The target is an HPt domain-containing protein from Rhodospirillales: MPQPPPSPSEPPPANATPCDREILDMEPMLRNFGGPGPTVTMLYALFLENADELSRVLNERLALGDLDGVRLAAHSAAGAARTAGAGRVADLFGSVEEAALRGDAAVMRRDAAALDRALADVKILIARI

The starting design is a 75-residue minibinder: MSEFKRELRKFMRKVKSPYRDGLLEEIERAYDEEDVEPAEPAVEFIAALTGLQEEAAEALRLLRARRRRVRRRRA

The site lies on the target's helices. Met29, Phe33, Pro38, Met42, Leu43, Ala45, Leu46, Phe47, Ala80 and Ala84 make it largely nonpolar, while Asn32, Thr39, Glu49, Asn50 and Thr83 add polar groups. The binder meets it with helices 2 and 3 and the loop before helix 2.

The structures and outcomes here are computed rather than measured, so every effect on binding is a prediction. Each step makes mutations in the incumbent, the best binder so far, and is judged against it.

## Step 1

What happens on changing Tyr19 to Leu in helix 2 and Pro38 to Ala in helix 3?

Predicted affinity rises, and this variant becomes the incumbent. Tyr19 lies against the target's Met42 and Ala45, whereas Leu19 meets its Ala45 and Leu46, plausibly a better match for a purely hydrocarbon side chain. Ala38 keeps the proline's contact with target Phe33. The mutations arrive together, so neither can take sole credit.

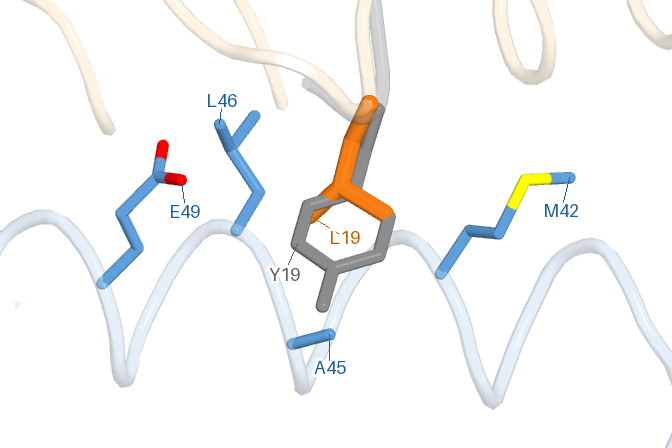
Tyr19 to Leu, with the old side chain in gray, the new one in orange, and target Met42, Ala45, Leu46 and Glu49 in blue. Only one of the repeated predictions is pictured each time, with dashes for its possible hydrogen bonds; a bond that most other predictions lack is treated as absent in the text.

## Step 2

How does the binder respond to Pro18 to Asp in the loop, together with Leu19 to Ile?

Computed binding holds about level, and the incumbent stays. Ile19 retains target Ala45 and Leu46 and adds Met42. Pro18 only grazes target Glu49, while Asp18 forms a backbone hydrogen bond with it but brings like charges close together. Repulsion may offset the new contacts.

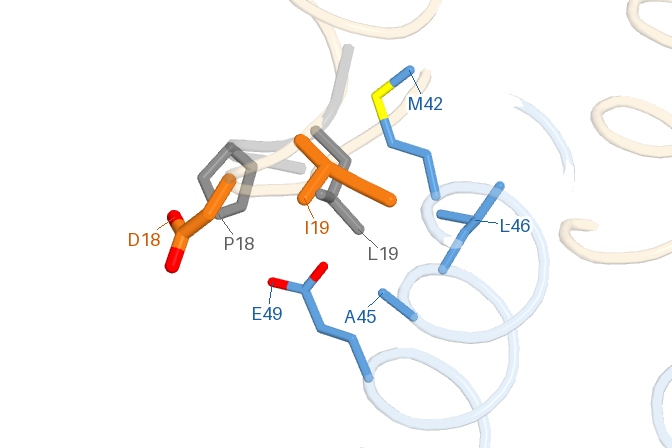
Leu19 to Ile and Pro18 to Asp, beside target Met42, Ala45, Leu46 and Glu49.

## Step 3

What about Pro18 to Ala, paired with Ala38 to Ile?

The score is much the same, so neither is kept. Ala18 makes a backbone hydrogen bond to target Glu49 without adding a charge, and Ile38 rests on target Phe33 as alanine does. This suggests that neither that bond nor extra bulk at position 38 is worth much.

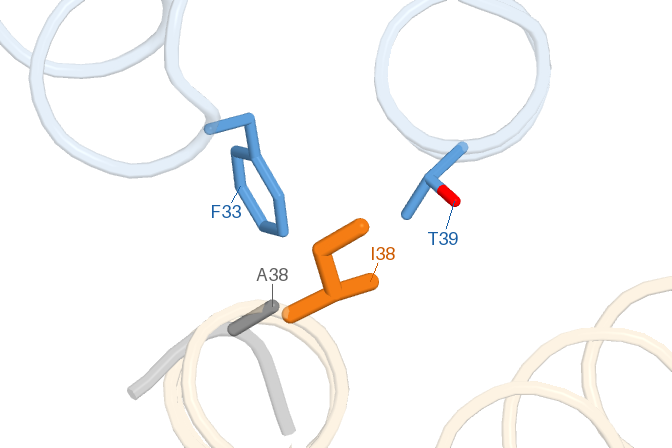
Ala38 to Ile, with target Phe33 and Thr39.

## Step 4

What follows from Leu23 to His in helix 2 and Pro41 to Ala in helix 3?

Predicted affinity falls sharply, and the incumbent stands. Leu23 sits against target Met42 and Leu43. His23 keeps both, reaches Leu46 and hydrogen bonds to the Met42 backbone, but burying a polar ring among greasy side chains probably costs more than the bond repays. Ala41 keeps target Phe33 but loses the proline's contact with Asn32, which may also contribute.

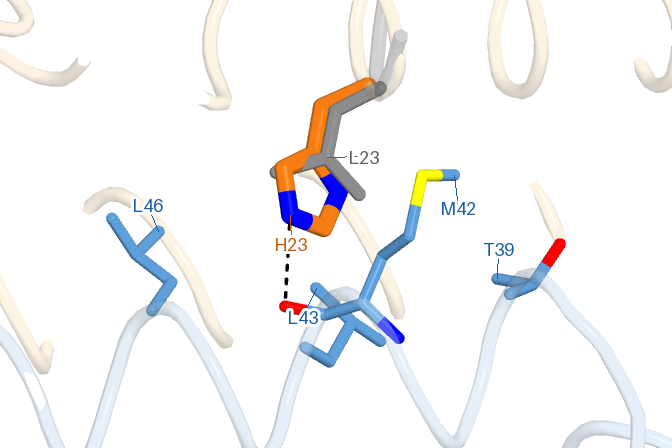
Leu23 to His, among target Thr39, Met42, Leu43 and Leu46.

## Step 5

How does Leu23 to Ala fare alongside Ala42 to Met in helix 3?

The modelled interaction is about as strong as before, and the incumbent remains. Ala23 keeps target Met42 but no longer reaches Leu43. The binder's new methionine holds on to target Phe33 and extends to Thr39. A gain on one helix may balance a loss on the other, or both changes may be mild.

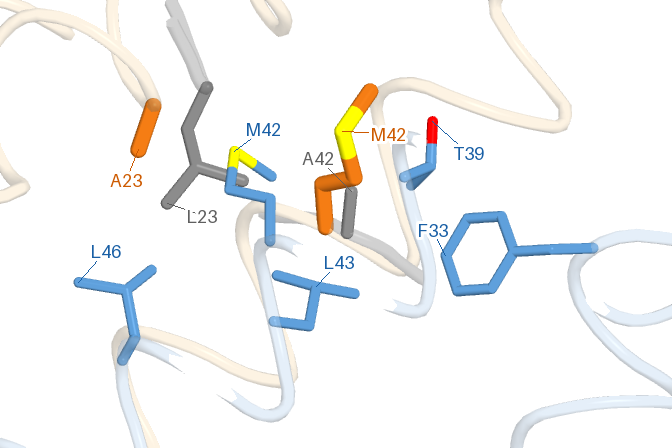
Ala42 to Met and Leu23 to Ala, with target Phe33, Thr39, Met42, Leu43 and Leu46.

## Step 6

What is the effect of Glu26 to Lys in helix 2, with Pro41 to Lys?

Predicted affinity hardly moves, so both are set aside. Glu26 touches target Met42, and Lys26 also lies along the target's Pro38 and Thr39. Lys41 preserves the proline's contacts with target Asn32 and Phe33. Lysine's long hydrocarbon stem can supply such packing, and its charge seems to matter little here.

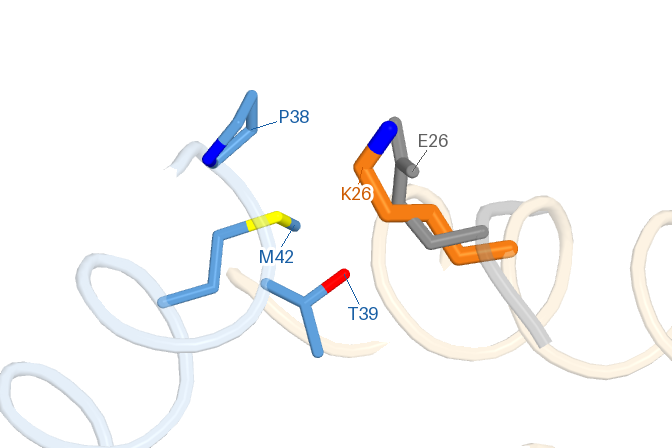
Glu26 to Lys, near target Pro38, Thr39 and Met42.

## Step 7

Where do Glu26 to Ile and, in helix 3, Glu37 to Arg leave the design?

It roughly ties with the incumbent, which is retained. Ile26 adds target Thr39 to the existing Met42 contact. Glu37 only brushes target Asn32, and Arg37 finds no lasting partner. Both positions appear peripheral enough to accept quite different chemistry.

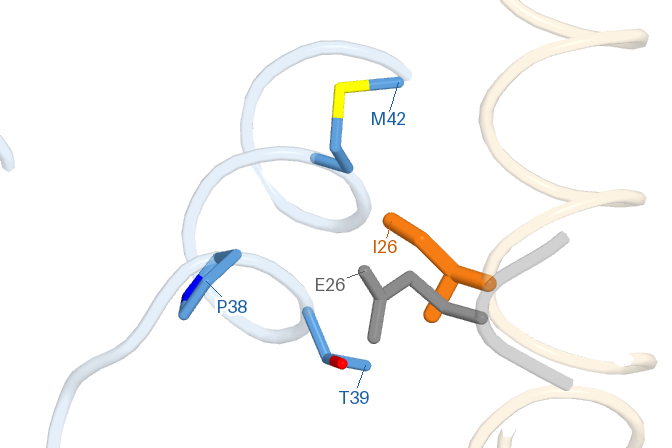
Glu26 to Ile, with target Pro38, Thr39 and Met42.

## Step 8

What comes of Ser17 to Asn in the loop, combined with Glu26 to Trp?

Computed binding goes down steeply, and the pair is discarded. Ser17 hydrogen bonds to target Glu49, whereas Asn17 makes no consistent contact. Trp26 covers target Thr39 as well as Met42, but contacts along helix 3 shift, with binder Ala38 leaving target Phe33 and binder Pro41 leaving target Asn32. The lost bond, the bulky ring or both could be responsible.

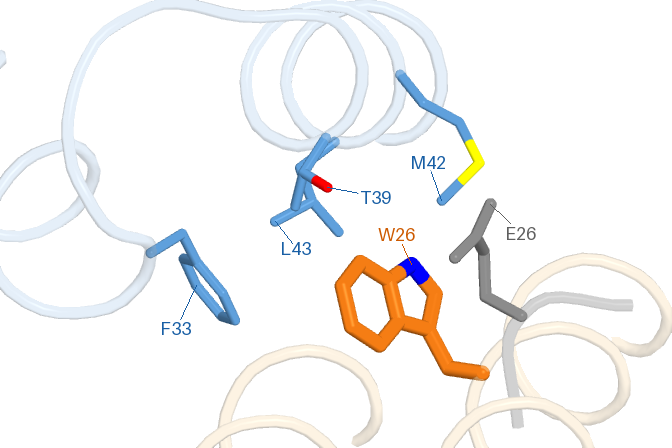
Glu26 to Trp, with the old binder laid onto the new pose, beside target Phe33, Thr39, Met42 and Leu43.

## Step 9

How do Glu26 to Asp and Glu37 to Lys compare with the incumbent?

They are about equal by the score and are not adopted. The shorter Asp26 trades packing against target Met42 for a hydrogen bond to Thr39, apparently an even exchange. Lys37, like the glutamate, only skims target Asn32.

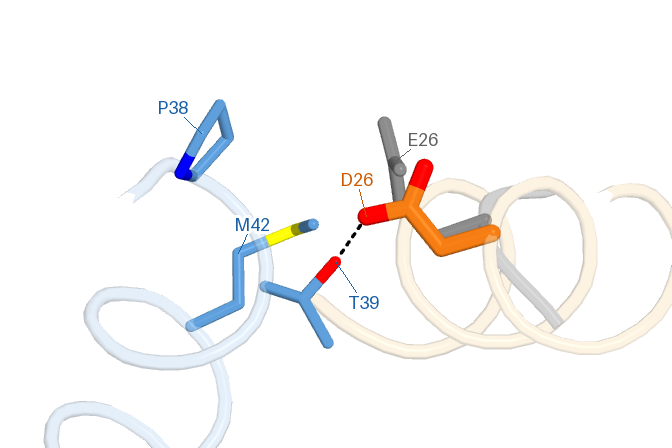
Glu26 to Asp, next to target Pro38, Thr39 and Met42.

## Step 10

What do Val15 to Leu in the loop and Leu23 to Val do together?

They are predicted to destabilize the complex, so the incumbent stays. Leu15 settles against target Leu46, which valine scarcely reaches, while Val23 keeps target Met42 but loses Leu43. Ala23 loses that same contact in step 5 without a net penalty, so the contact alone is an incomplete explanation. Valine's poorer fit to a helix, or the differing partner mutations, may matter.

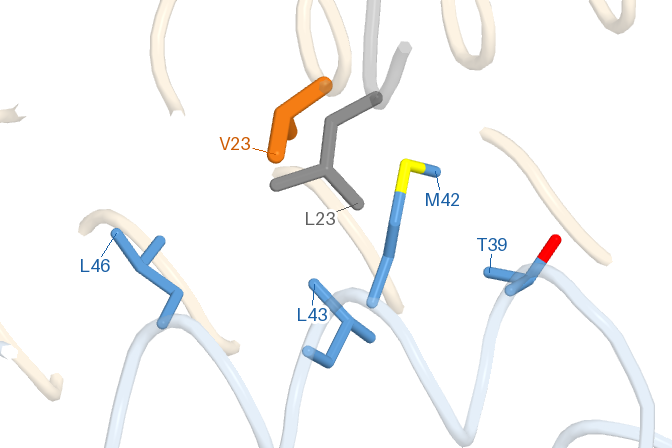
Leu23 to Val, with target Thr39, Met42, Leu43 and Leu46.

## Step 11

What results from Pro18 to Arg and Leu23 to Lys?

This variant is far inferior by the score and is dropped. It has no reliable modelled placement on the target, so its contacts cannot be read. One reasonable inference is that lysine's charge is poorly tolerated where Leu23 meets target Met42 and Leu43, although Arg18 may share the blame.

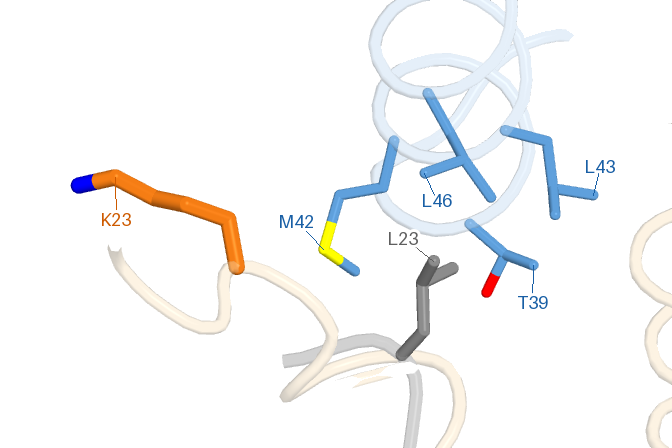
Leu23 to Lys, with the variant laid onto the earlier design's pose, beside target Thr39, Met42, Leu43 and Leu46.

## Step 12

How does the complex take Glu26 to Pro, along with Ala48 to Val in helix 3?

The modelled interaction gets weaker, and neither mutation is kept. Pro26 gives up target Met42 and only just reaches Thr39. Val48 touches target Thr83 as alanine does, but nearby binder Leu49 loses target Leu46. Proline lacks the backbone hydrogen that helices rely on and may disturb helix 2, while the branched valine may unsettle helix 3.

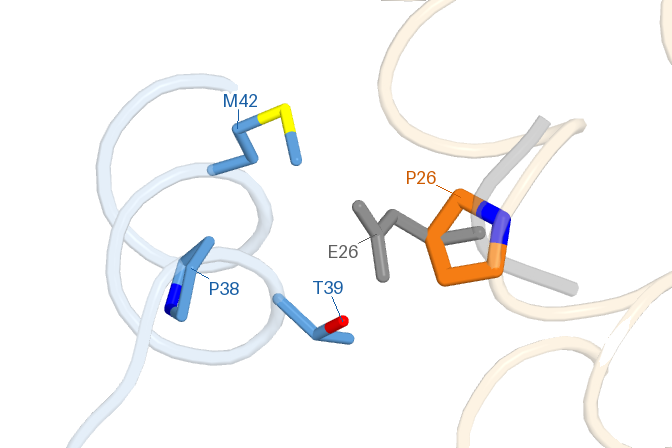
Glu26 to Pro, near target Pro38, Thr39 and Met42.

## Step 13

What happens with Phe45 to Ala and Leu49 to Phe, a turn apart on helix 3?

Computed binding goes up, giving a new incumbent. Binder Phe45 spans target Met29, Leu43, Thr83 and Ala84, of which alanine keeps only Leu43. Phe49, however, retains the leucine's contacts with target Leu46, Phe47 and Ala80 and adds Leu43, Thr83 and Ala84. Removing one ring plausibly makes room for the other to settle into this mostly nonpolar patch, though neither mutation is tested alone.

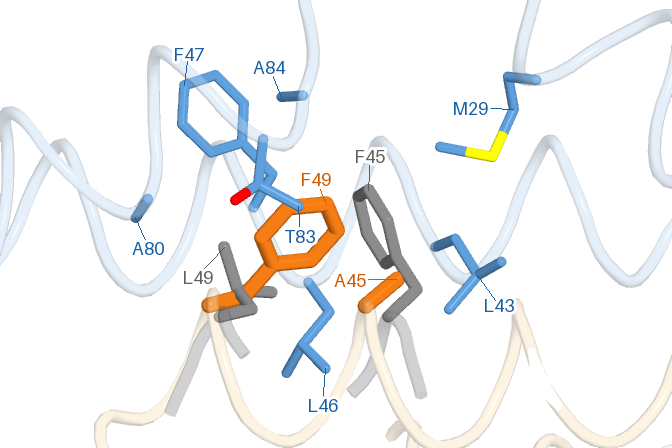
Leu49 to Phe and Phe45 to Ala, against target Met29, Leu43, Leu46, Phe47, Ala80, Thr83 and Ala84.

## Step 14

What do Glu37 to Asn and Phe49 to His do to this incumbent?

Predicted affinity falls, and both are rejected. Position 37 remains at the fringe of target Asn32. His49 hydrogen bonds to the backbone of target Leu43 and still meets Phe47 and Ala84, but loses the rest of the phenylalanine's packing. The smaller, more polar ring is the likelier cause, echoing step 4.

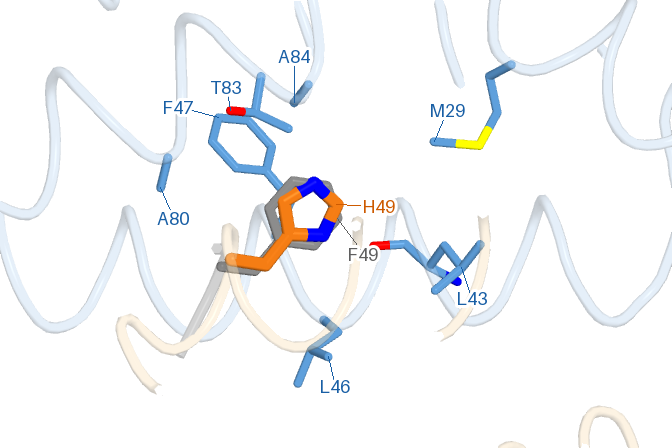
Phe49 to His, among target Met29, Leu43, Leu46, Phe47, Ala80, Thr83 and Ala84.

## Step 15

How do Lys16 to Arg in the loop and Ala42 to Val perform?

Computed binding is essentially unchanged, and the incumbent carries on. Either residue at position 16 makes only glancing contact with target Glu49. Val42 adds target Thr39 to the Phe33 contact, but binder Ala38 loses target Phe33 and binder Ile46 loses target Leu43. The added bulk seems merely to redistribute the packing.

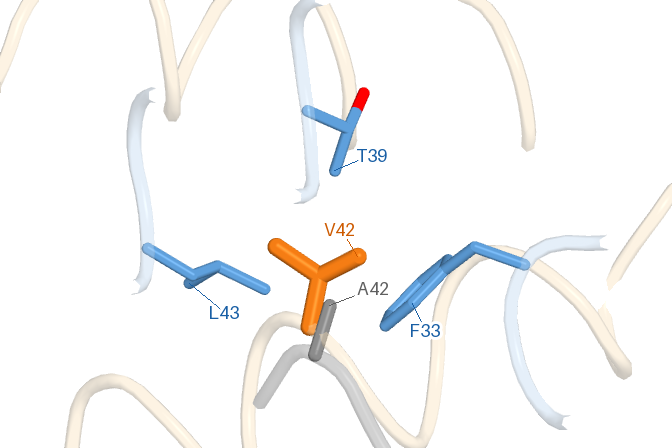
Ala42 to Val, with target Phe33, Thr39 and Leu43.

## Step 16

What is the outcome of Lys16 to Asn with Ala38 to Arg?

Predicted affinity stays about where it is, so the incumbent is kept. Asn16, like lysine, hardly engages target Glu49. Arg38 maintains the contact with target Phe33 and adds a hydrogen bond to its backbone, which may gain little if water can satisfy the same groups.

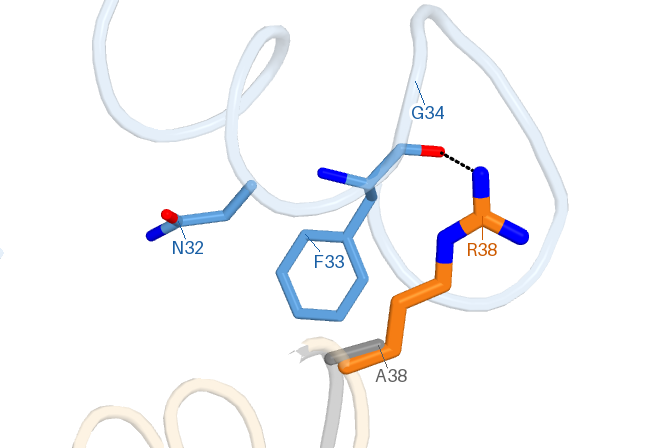
Ala38 to Arg, beside target Asn32, Phe33 and Gly34.

## What this target wants

The best design comes from step 13 and is far superior to the start by the score, with a confidently predicted interface. It carries Tyr19 to Leu, Pro38 to Ala, Phe45 to Ala and Leu49 to Phe: MSEFKRELRKFMRKVKSPLRDGLLEEIERAYDEEDVEAAEPAVEAIAAFTGLQEEAAEALRLLRARRRRVRRRRA

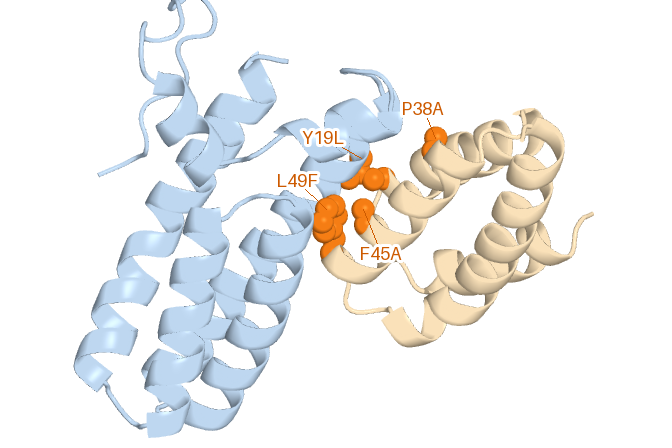
The whole final complex, with the target in pale blue, the binder in pale orange and side chains that differ from the start as orange spheres.

The predictions favor a nonpolar center built from both binder helices. On helix 3, that means phenylalanine at 49, paired with a small residue at 45, to cover target Leu43, Leu46, Phe47, Ala80, Thr83 and Ala84. On helix 2, it means leucine or isoleucine at 19 and leucine at 23, facing the target's surface from Met42 to Leu46. Binder Ser17 seems worth keeping for its hydrogen bond to target Glu49.

Binder positions 38, 41 and 42 surround target Phe33 and tolerate varied side chains, as do the more peripheral 16, 26 and 37. The predictions argue against histidine or lysine at 23 and histidine at 49, even when a hydrogen bond appears. Valine at 23 and proline or tryptophan at 26 also look best avoided, though each of these warnings rests on paired mutations.